# Fitting an antibody to tubulin-specific chaperone A

A tyrosine set among glutamates marks a helical face of tubulin-specific chaperone A from Meyerozyma, the target of this antibody Fv. None of these binders has been made or tested, so all structures and binding outcomes are computed.

Target: MAPTKLEIKVNVVKRLLKESKLYDEEASDQEKALSDMKERHEDPYLIHKQEVLLKEAQMMITEIRKKVEDQRTNLAKYLDNYDGDEDTSEARALIGVN

Starting binder: VH: QVQLQQSDAELVKPGASVKISCKASGYTFTSSPIHWAKQKPEQGLEWIGYIKSRKGTTKYNEKFKGKATLTADKSSSTAYMQLNSLTSEDSAVYFCKRGLLGHWGQGTTLTVSS VL: DIQMTQSPASLSVSVGETVTITCRASENILNTLAWYQQKQGKSPQLLVYAANRLADGVPSRFSGSGSGTQYSLKINSLQSEDFGSYYCQHSFGDPWTFGGGTRLEIK

Predicted complex (target, then binder):
């Protein structure tokens, strides 16, 4: 069965939130690793390499968060004018809970 | 430099299990997940799953649930993939990869021969 | 699952030519697309991420473009080291599927 327009917009937001969570968790793990390395006074070269990895993760987070907000807004606007008979409870939860 | 060193090629019989290793160096092992992929010459690449190195959290492609089991050993900075109940369809090169933009391991060739 | 259809499957070209490889997604993937190069007997190497961002150290003769469901990798003025296989992959939620690949050979 082909997905409805509502289903498509809901699935887009869900996929982006899942990706965002993955990136957030990676960045958090890298921040912890970097903090621990600095506390142990590890080799500055190794600390620098870890900082590069953190910056890569942060760049991905910035991009994905912008996409999440854009698509959450898109879903909200779609719901404002929605007059069909599909269940919208999941969609409304996605735009109202963060 | 970031390096992922995988275990040597394996030749095994159908029905056996194998455990492929992926040893990380040049970065903090717990700071990034390890992804695994399968490559067959004529079927290209398939994503198998990932393991988050710090907590051991896994996610699998549905196609590989029950076939692959991902684990990690923080003390040795090594991720593992166990493949069970091997058949000729499991013959492939298997890669590990650090995170989304990271380096790939060199690959481990698995040959399942009757 | 999102299917990735890559074309052509293979291509014979000469050094100095310009080539374009395409990848079509079964749904909008919002530019969450990477391109990889794989030399024979080697592991894949990242060329492009986020559809159009060049990875560090990748020559500027490579470029990515596209949006929605249709994406392309372009190689200008092809060099001898560019021969090998190319794969696209989306990262718009699991499973992260790959295109079928394009083998780029010397004519």
């Amino acid at each position: 069965m082909a997905p409805t327009k509502l289903e498509i917009k809901v699935n887009v937001v869900k996929r982006l939130l899942k990706e965002s969570k993955l990136y957030d968790e990676e960045a958090s793990d890298q921040e912890k690793a970097l903090s621990d390395m600095k506390e142990r006074h590890e080799d500055p070269y190794l600390i620098h390499k870890q900082e590069v990895l953190l910056k890569e993760a942060q760049m991905m987070i910035t991009e994905i968060r912008k996409k999440v907000e854009d698509q959450r807004t898109n879903l909200a606007k779609y719901l404002d004018n929605y007059d069909g008979d599909e269940d919208t409870s999941e969609a409304r939860a996605l735009i109202g809970v963060n | 430099q970031v390096q992922l060193q995988q275990s040597d090629a394996e030749l095994v019989k159908p029905g056996a299990s194998v455990k492929i290793s992926c040893k990380a160096s040049g970065y903090t092992f717990t700071s990034s997940p390890i992804h695994w992929a399968k490559q067959k010459p004529e079927q290209g690449l398939e994503w198998i799953g990932y393991i988050k190195s710090r907590k051991g959290t896994t996610k699998y492609n549905e196609k590989f649930k029950g076939k692959a089991t991902l684990t990690a050993d923080k003390s040795s900075s090594t991720a593992y993939m166990q493949l069970n109940s091997l058949t000729s369809e499991d013959s492939a090169v298997y890669f590990c990869k650090r995170g989304l933009l990271g380096h790939w391991g060199q690959g481990t060739t698995l040959t399942v021969s009757s | 699952d999102i299917q990735m259809t890559q074309s052509p499957a293979s291509l014979s070209v000469s050094v100095g030519e310009t080539v374009t490889i395409t990848c079509r997604a079964s749904e909008n993937i919002l530019n969450t697309l990477a391109w990889y190069q794989q030399k024979q007997g080697k592991s894949p190497q990242l060329l492009v991420y986020a559809a159009n961002r060049l990875a560090d150290g990748v020559p500027s003769r490579f470029s990515g473009s596209g949006s929605g469901t249709q994406y392309s990798l372009k190689i200008n003025s092809l060099q001898s080291e560019d021969f090998g296989s190319y794969y696209c992959q989306h990262s718009f939620g699991d499973p992260w599927t790959f295109g079928g690949g394009t083998r780029l050979e010397i004519k």

Binder residues carry HC (heavy chain) or LC (light chain) and are numbered sequentially along each chain; unprefixed residues belong to the target. Each design is built on, and compared with, the best so far, called the current lead.

## The acidic patch and its rim

Problem 1. HC Pro33 in CDR-H1 rests on Glu26, and HC Lys52 in CDR-H2 forms a salt bridge with Glu25. Do HC P33R and HC K52R give the target a stronger partner?

Solution. Yes, a stronger predicted partner, which becomes the current lead. HC Arg33 pairs with Glu26, packs on Leu22 and hydrogen-bonds to its backbone, while HC Arg52 bridges Glu25 and Asp29. HC Arg98 gives up Glu26, and LC Trp96 loses some packing. Arginine's broad, charged tip probably suits the clustered carboxylates, though neither substitution is tried alone.

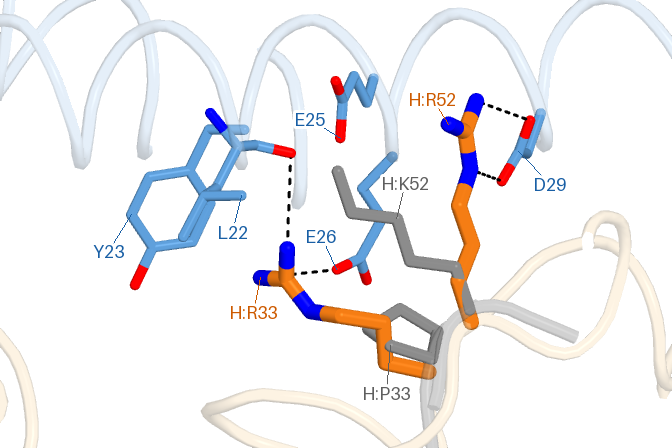
HC P33R and HC K52R near Leu22, Glu25, Glu26 and Asp29, with old side chains gray, new ones orange and target residues blue. Throughout, dashed lines are the polar contacts of just the one model drawn; the discussion ignores those that don't recur across predictions.

Problem 2. In CDR-H1, HC Tyr27 packs on Leu53, while HC Thr28 touches Ala33 and hydrogen-bonds to Gln50. Do HC Y27M and HC T28E improve affinity?

Solution. No, predicted affinity drops. The methionine finds no steady contact, and the glutamate only grazes Gln50. HC Ser31 and HC Ser32 also lose hydrogen bonds, suggesting that the loop as a whole sits less well.

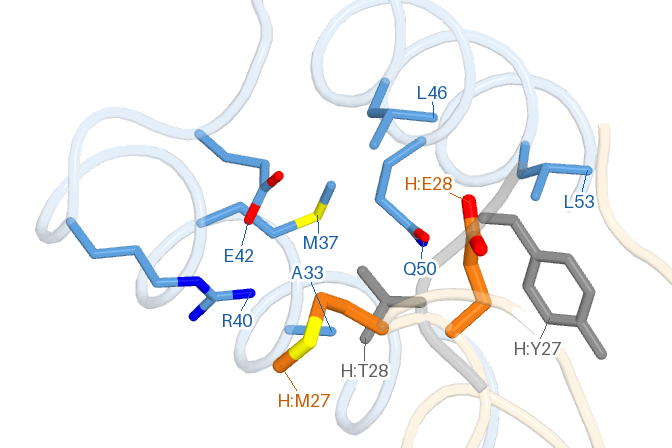
HC Y27M and HC T28E near Ala33, Gln50 and Leu53.

## The CDR3 loops and their neighbours

Problem 3. HC Leu100 in CDR-H3 packs on Tyr23. LC Phe92 in CDR-L3 lies against Val12, Arg15 and Leu16. Is the variant with HC L100E and LC F92Y an improvement or a regression?

Solution. A large predicted regression, with no reliable bound arrangement. Glutamate may be repelled by the acids around Tyr23, and the added hydroxyl may fit poorly among greasy side chains. Either could be responsible.

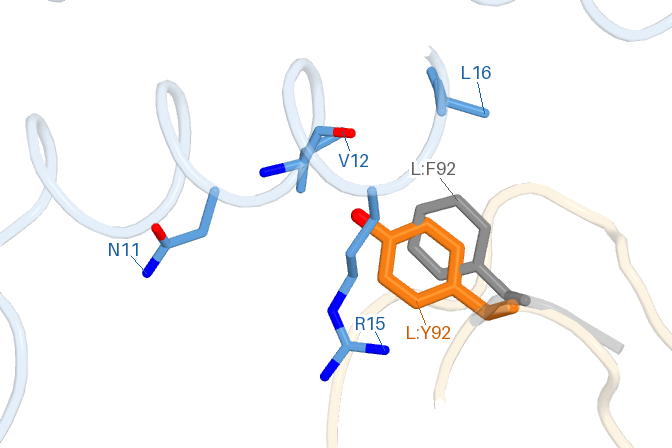
LC F92Y near Val12, Arg15 and Leu16, with the variant laid onto the earlier design's pose.

Problem 4. LC Glu27 in CDR-L1 pairs with Arg15, and LC Gly93 in CDR-L3 brushes Arg15 and Glu19. Do LC E27D and LC G93N make a stronger partner?

Solution. No, a far weaker one is predicted, and its placement is uncertain. Aspartate may be too short for the salt bridge, or asparagine may crowd a turn that needs glycine's flexibility.

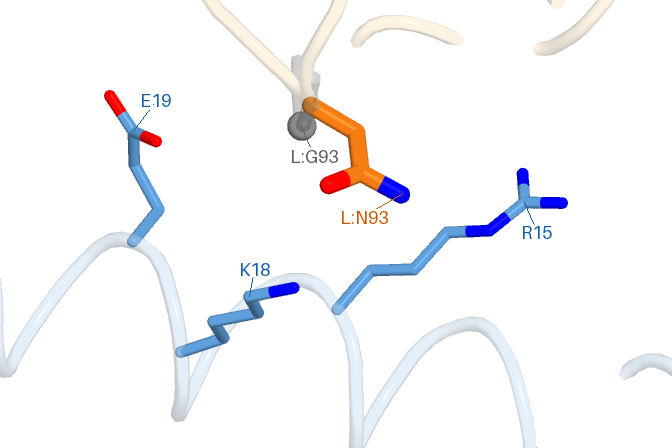
LC G93N near Arg15, Lys18 and Glu19.

Problem 5. HC Tyr27 covers Leu53, and LC Phe92 covers Val12, Arg15 and Leu16. Does affinity improve with HC Y27G and LC F92Y?

Solution. No, predicted affinity falls sharply, and no convincing complex emerges. Glycine removes the ring that meets Leu53 and may loosen the loop. LC F92Y is again suspect, but again has company.

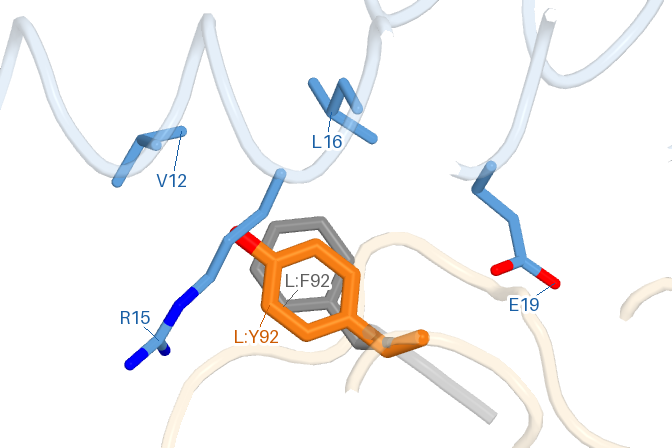
LC F92Y beside Val12, Arg15, Leu16 and Glu19.

## CDR-H1 and contacts across the face

Problem 6. HC Tyr27 meets Leu53, while HC Tyr50 in CDR-H2 meets Leu22. Are HC Y27Q and HC Y50L together an improvement or a regression?

Solution. A large predicted regression, without a trustworthy pose. Both leucines lose an aromatic partner, and the smaller replacements may cover them poorly.

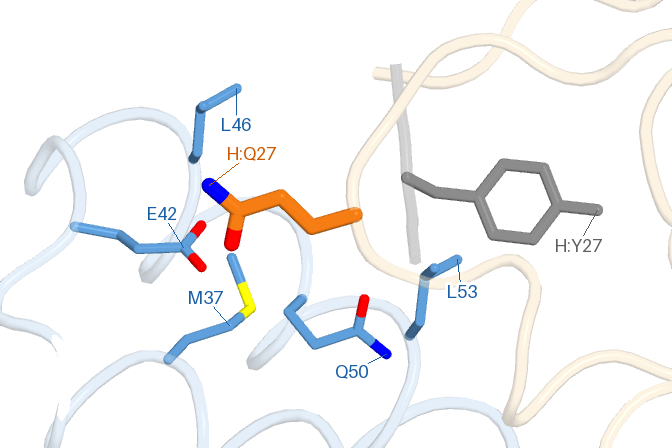
HC Y27Q near Gln50 and Leu53, with the variant laid onto the earlier design's pose.

Problem 7. HC Thr28 contacts Ala33 and Gln50, whereas HC Lys59 in CDR-H2 has no steady partner. Do HC T28Y and HC K59Q offer the target a stronger partner?

Solution. No, an equivalent one is predicted, so the current lead stays. The tyrosine packs on Ala33 and Met37 and hydrogen-bonds to Arg40. The glutamine skims Lys18, which now pairs with LC Asp94. These gains may simply offset the lost bonds to Gln50.

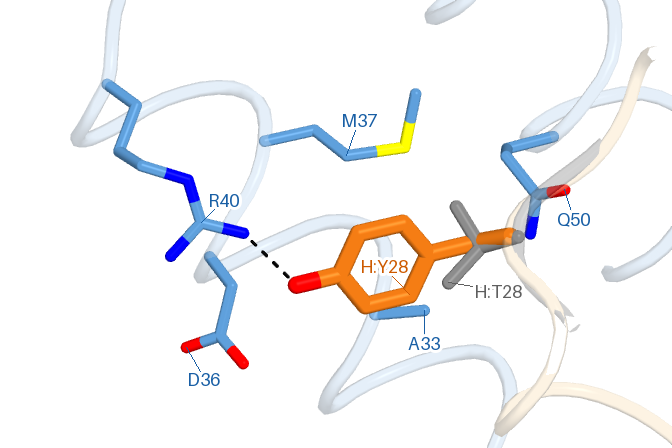
HC T28Y near Ala33, Met37, Arg40 and Gln50.

Problem 8. HC Tyr27 rests on Leu53, and LC Arg53 in CDR-L2 pairs with Glu63. Do HC Y27N and LC R53K raise affinity?

Solution. No, predicted affinity drops steeply. The lysine keeps the Glu63 salt bridge, but the asparagine bonds to Glu42 and leaves Leu53 behind. HC Thr28 and HC Ser32 lose contacts too, so a displaced CDR-H1 is the likelier cause.

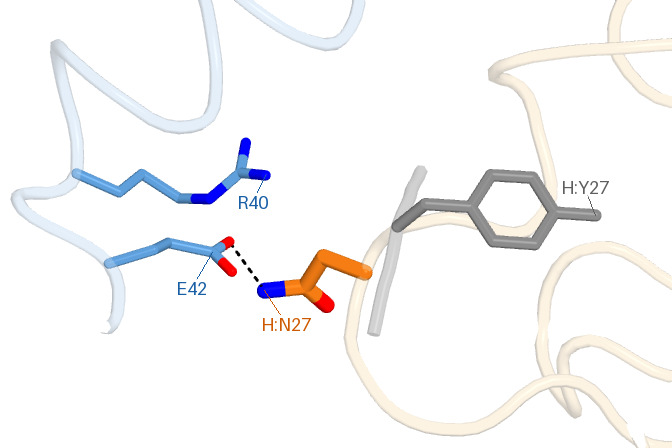
HC Y27N near Arg40 and Glu42, with the old binder laid onto the new pose.

## Around Tyr23

Problem 9. HC Arg52 bridges Glu25 and Asp29, while LC Gly93 lies just within reach of Arg15 and Glu19. Is the variant with HC R52N and LC G93D an improvement or a regression?

Solution. A large predicted regression, with no dependable binding position. Removing a positive charge from the acidic patch and adding a negative one near Glu19 could both hurt.

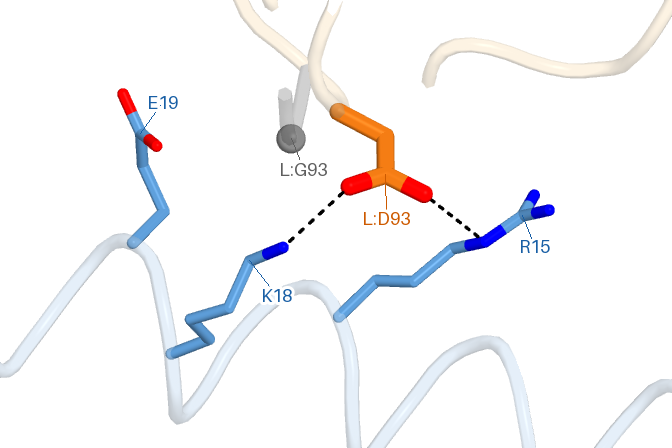
LC G93D near Arg15, Lys18 and Glu19.

Problem 10. HC Tyr50 packs on Leu22 and HC Leu100 on Tyr23. Do HC Y50R and HC L100F yield a stronger partner?

Solution. Yes, a stronger predicted partner, and the new current lead. Both replacements keep the same packing partners, and HC Arg54 adds contact with Lys32, so the contacts explain little. Phenylalanine may fit Tyr23 more fully. Arginine may cover Leu22 with its long stem while bringing positive charge near the acids, which leucine in design 6 cannot do.

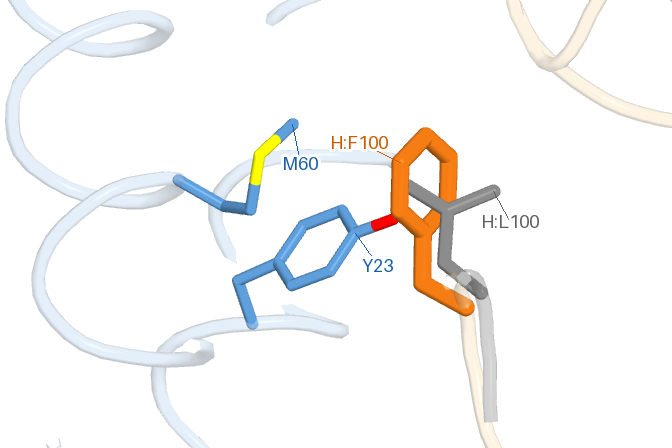
HC L100F near Tyr23 and Met60.

Problem 11. HC Arg52 engages Glu25 and Asp29, and HC Phe100 lies against Tyr23. Do HC R52K and HC F100R improve affinity?

Solution. No, predicted affinity drops. The lysine keeps its salt bridges but no longer packs on Glu25. HC Arg100 pairs with Glu19 and Glu26 and touches Tyr23 and Met60, yet HC Arg33 and HC Arg50 lose contacts with Leu22. The extra charge may disturb neighbouring arginines, outweighing its salt bridges.

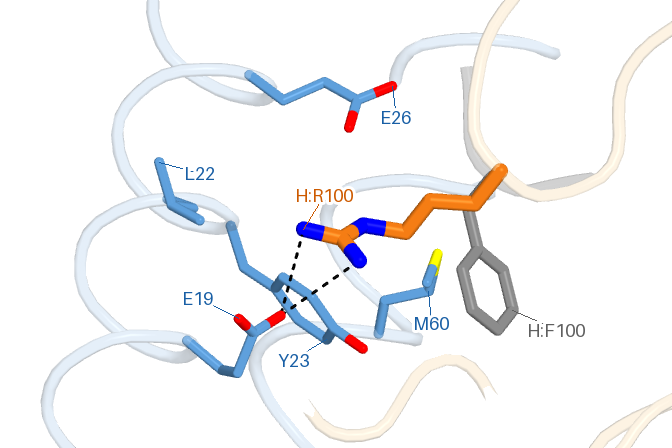
HC F100R among Glu19, Leu22, Tyr23, Glu26 and Met60.

## The two ends of the site

Problem 12. HC Thr28 contacts Ala33 and Gln50. LC Phe92 packs on Val12, Arg15 and Leu16, and its backbone bonds to Arg15. Are HC T28S and LC F92G together an improvement or a regression?

Solution. Neither; predicted binding is on par, and the current lead stays. Serine keeps the backbone bond to Gln50. Glycine loses the ring's packing, but LC Glu27 and the backbone of LC Asn28 take up Arg15. The ring thus seems dispensable here, so any harm from LC F92Y would more plausibly come from its hydroxyl.

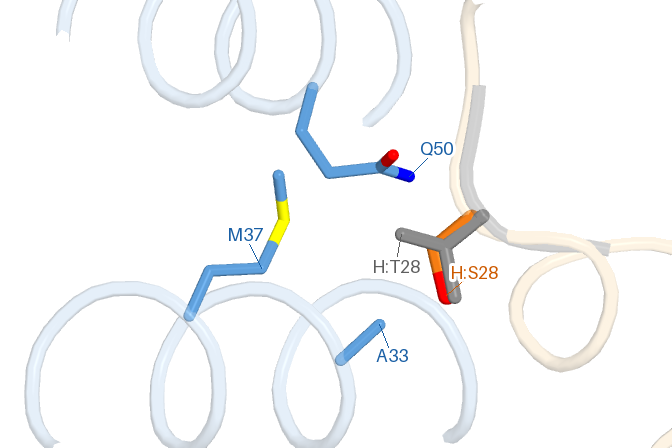
HC T28S near Ala33, Met37 and Gln50.

## Glu26 and Asp29

Problem 13. HC Ser53 in CDR-H2 has no steady target contact, and HC Gly99 in CDR-H3 just reaches Glu26. Do HC S53P and HC G99T create a stronger partner?

Solution. Yes, a stronger one is predicted, and it becomes the current lead. Threonine packs on Glu26 and hydrogen-bonds to it, and HC Phe100 gains Ala57, although a few peripheral contacts go. The hydroxyl probably suits the carboxylate. Proline stays clear of the target but may stiffen its loop, so the credit cannot be divided.

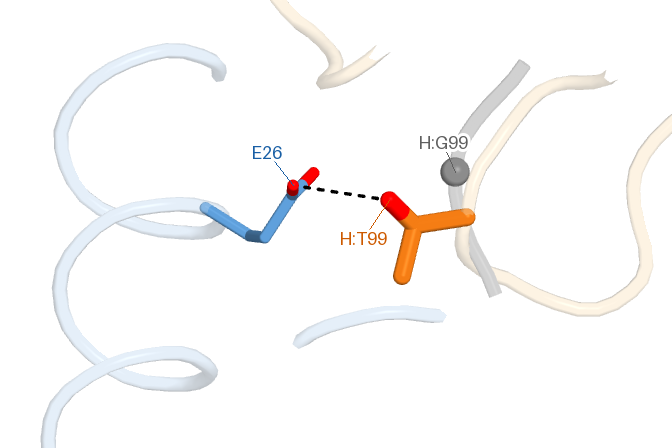
HC G99T beside Glu26.

Problem 14. HC Arg52 pairs with Glu25 and Asp29, while HC Arg54, also in CDR-H2, packs and pairs with Asp29. Does affinity improve with HC R52N and HC R54S?

Solution. No, predicted affinity falls a long way. Asparagine scarcely reaches Asp29, and serine holds no steady contact. These short, neutral side chains leave Asp29 without its salt bridges, the probable cause.

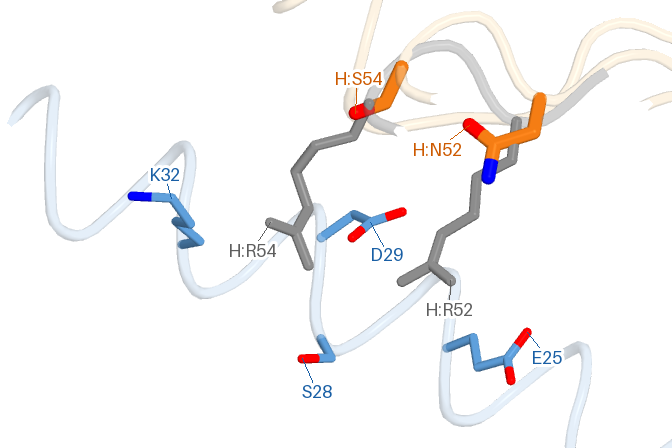
HC R52N and HC R54S near Glu25, Asp29 and Lys32.

Problem 15. HC Arg54 pairs with Asp29, and LC Asn31 in CDR-L1 grazes Lys67. Is the variant with HC R54Y and LC N31A an improvement or a regression?

Solution. Neither; it is predicted to perform on par, leaving the current lead in place. Tyrosine packs on Asp29 and Lys32, and alanine still grazes Lys67. Packing can apparently replace this salt bridge while HC Arg52 remains.

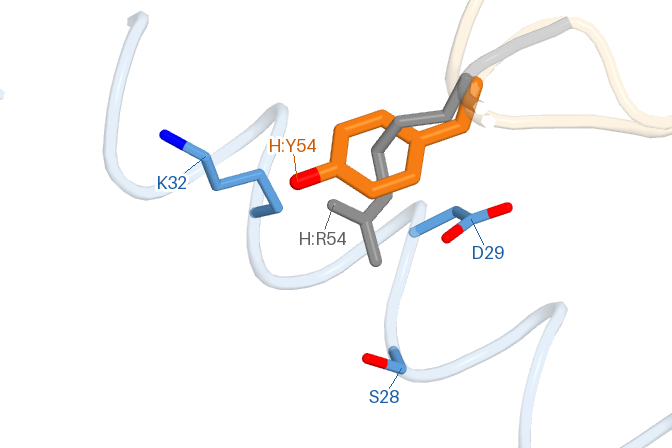
HC R54Y near Ser28, Asp29 and Lys32.

Problem 16. HC Arg33 holds Glu25, Glu26 and the Leu22 backbone, and HC Arg52 holds Glu25 and Asp29. Do HC R33P and HC R52K, restoring the starting residues, give a stronger partner?

Solution. No, a much weaker one is predicted, with no secure pose. This mirrors design 1 and suggests that the arginine pair still anchors the acidic patch.

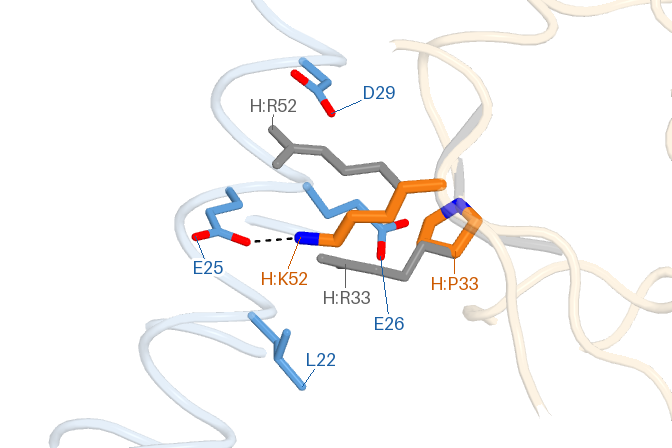
HC R33P and HC R52K near Leu22, Glu25, Glu26 and Asp29.

## What the target wants

Design 13 is the best overall, with a confidently modelled interface and far better predicted binding than the start. It carries P33R, Y50R, K52R, S53P, G99T and L100F, all on HC.

Its sequence: VH: QVQLQQSDAELVKPGASVKISCKASGYTFTSSRIHWAKQKPEQGLEWIGRIRPRKGTTKYNEKFKGKATLTADKSSSTAYMQLNSLTSEDSAVYFCKRTFLGHWGQGTTLTVSS VL: DIQMTQSPASLSVSVGETVTITCRASENILNTLAWYQQKQGKSPQLLVYAANRLADGVPSRFSGSGSGTQYSLKINSLQSEDFGSYYCQHSFGDPWTFGGGTRLEIK

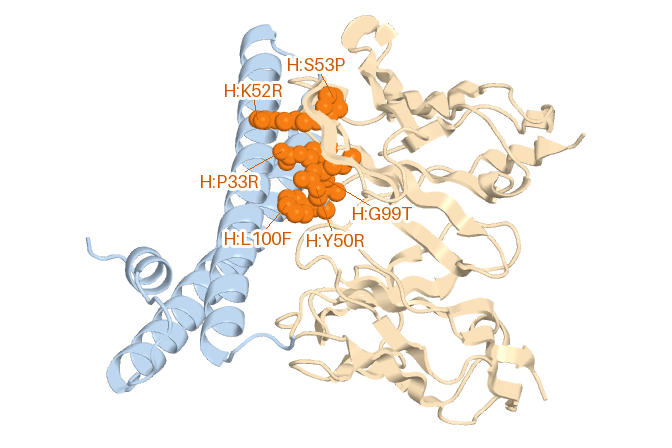
The whole final complex, with the target pale blue, the binder pale orange and side chains that differ from the start as orange spheres.

The predictions favor arginines at HC 33 and 52 facing Glu25, Glu26 and Asp29, supported by threonine at HC 99 alongside proline at HC 53. They favor arginine at HC 50 over Leu22, phenylalanine at HC 100 against Tyr23, and tyrosine at HC 27 on Leu53. Keeping glycine at LC 93 also looks prudent. There is more freedom at HC 28, which tolerates serine or tyrosine, HC 54, which tolerates tyrosine, and LC 92, which tolerates glycine.

The predictions disfavor shortening HC Arg52, replacing HC Tyr27, placing a charge at HC 100, glutamate at HC 28, tyrosine at LC 92, and asparagine or aspartate at LC 93. Because every substitution comes paired with another, each single-position preference remains an inference.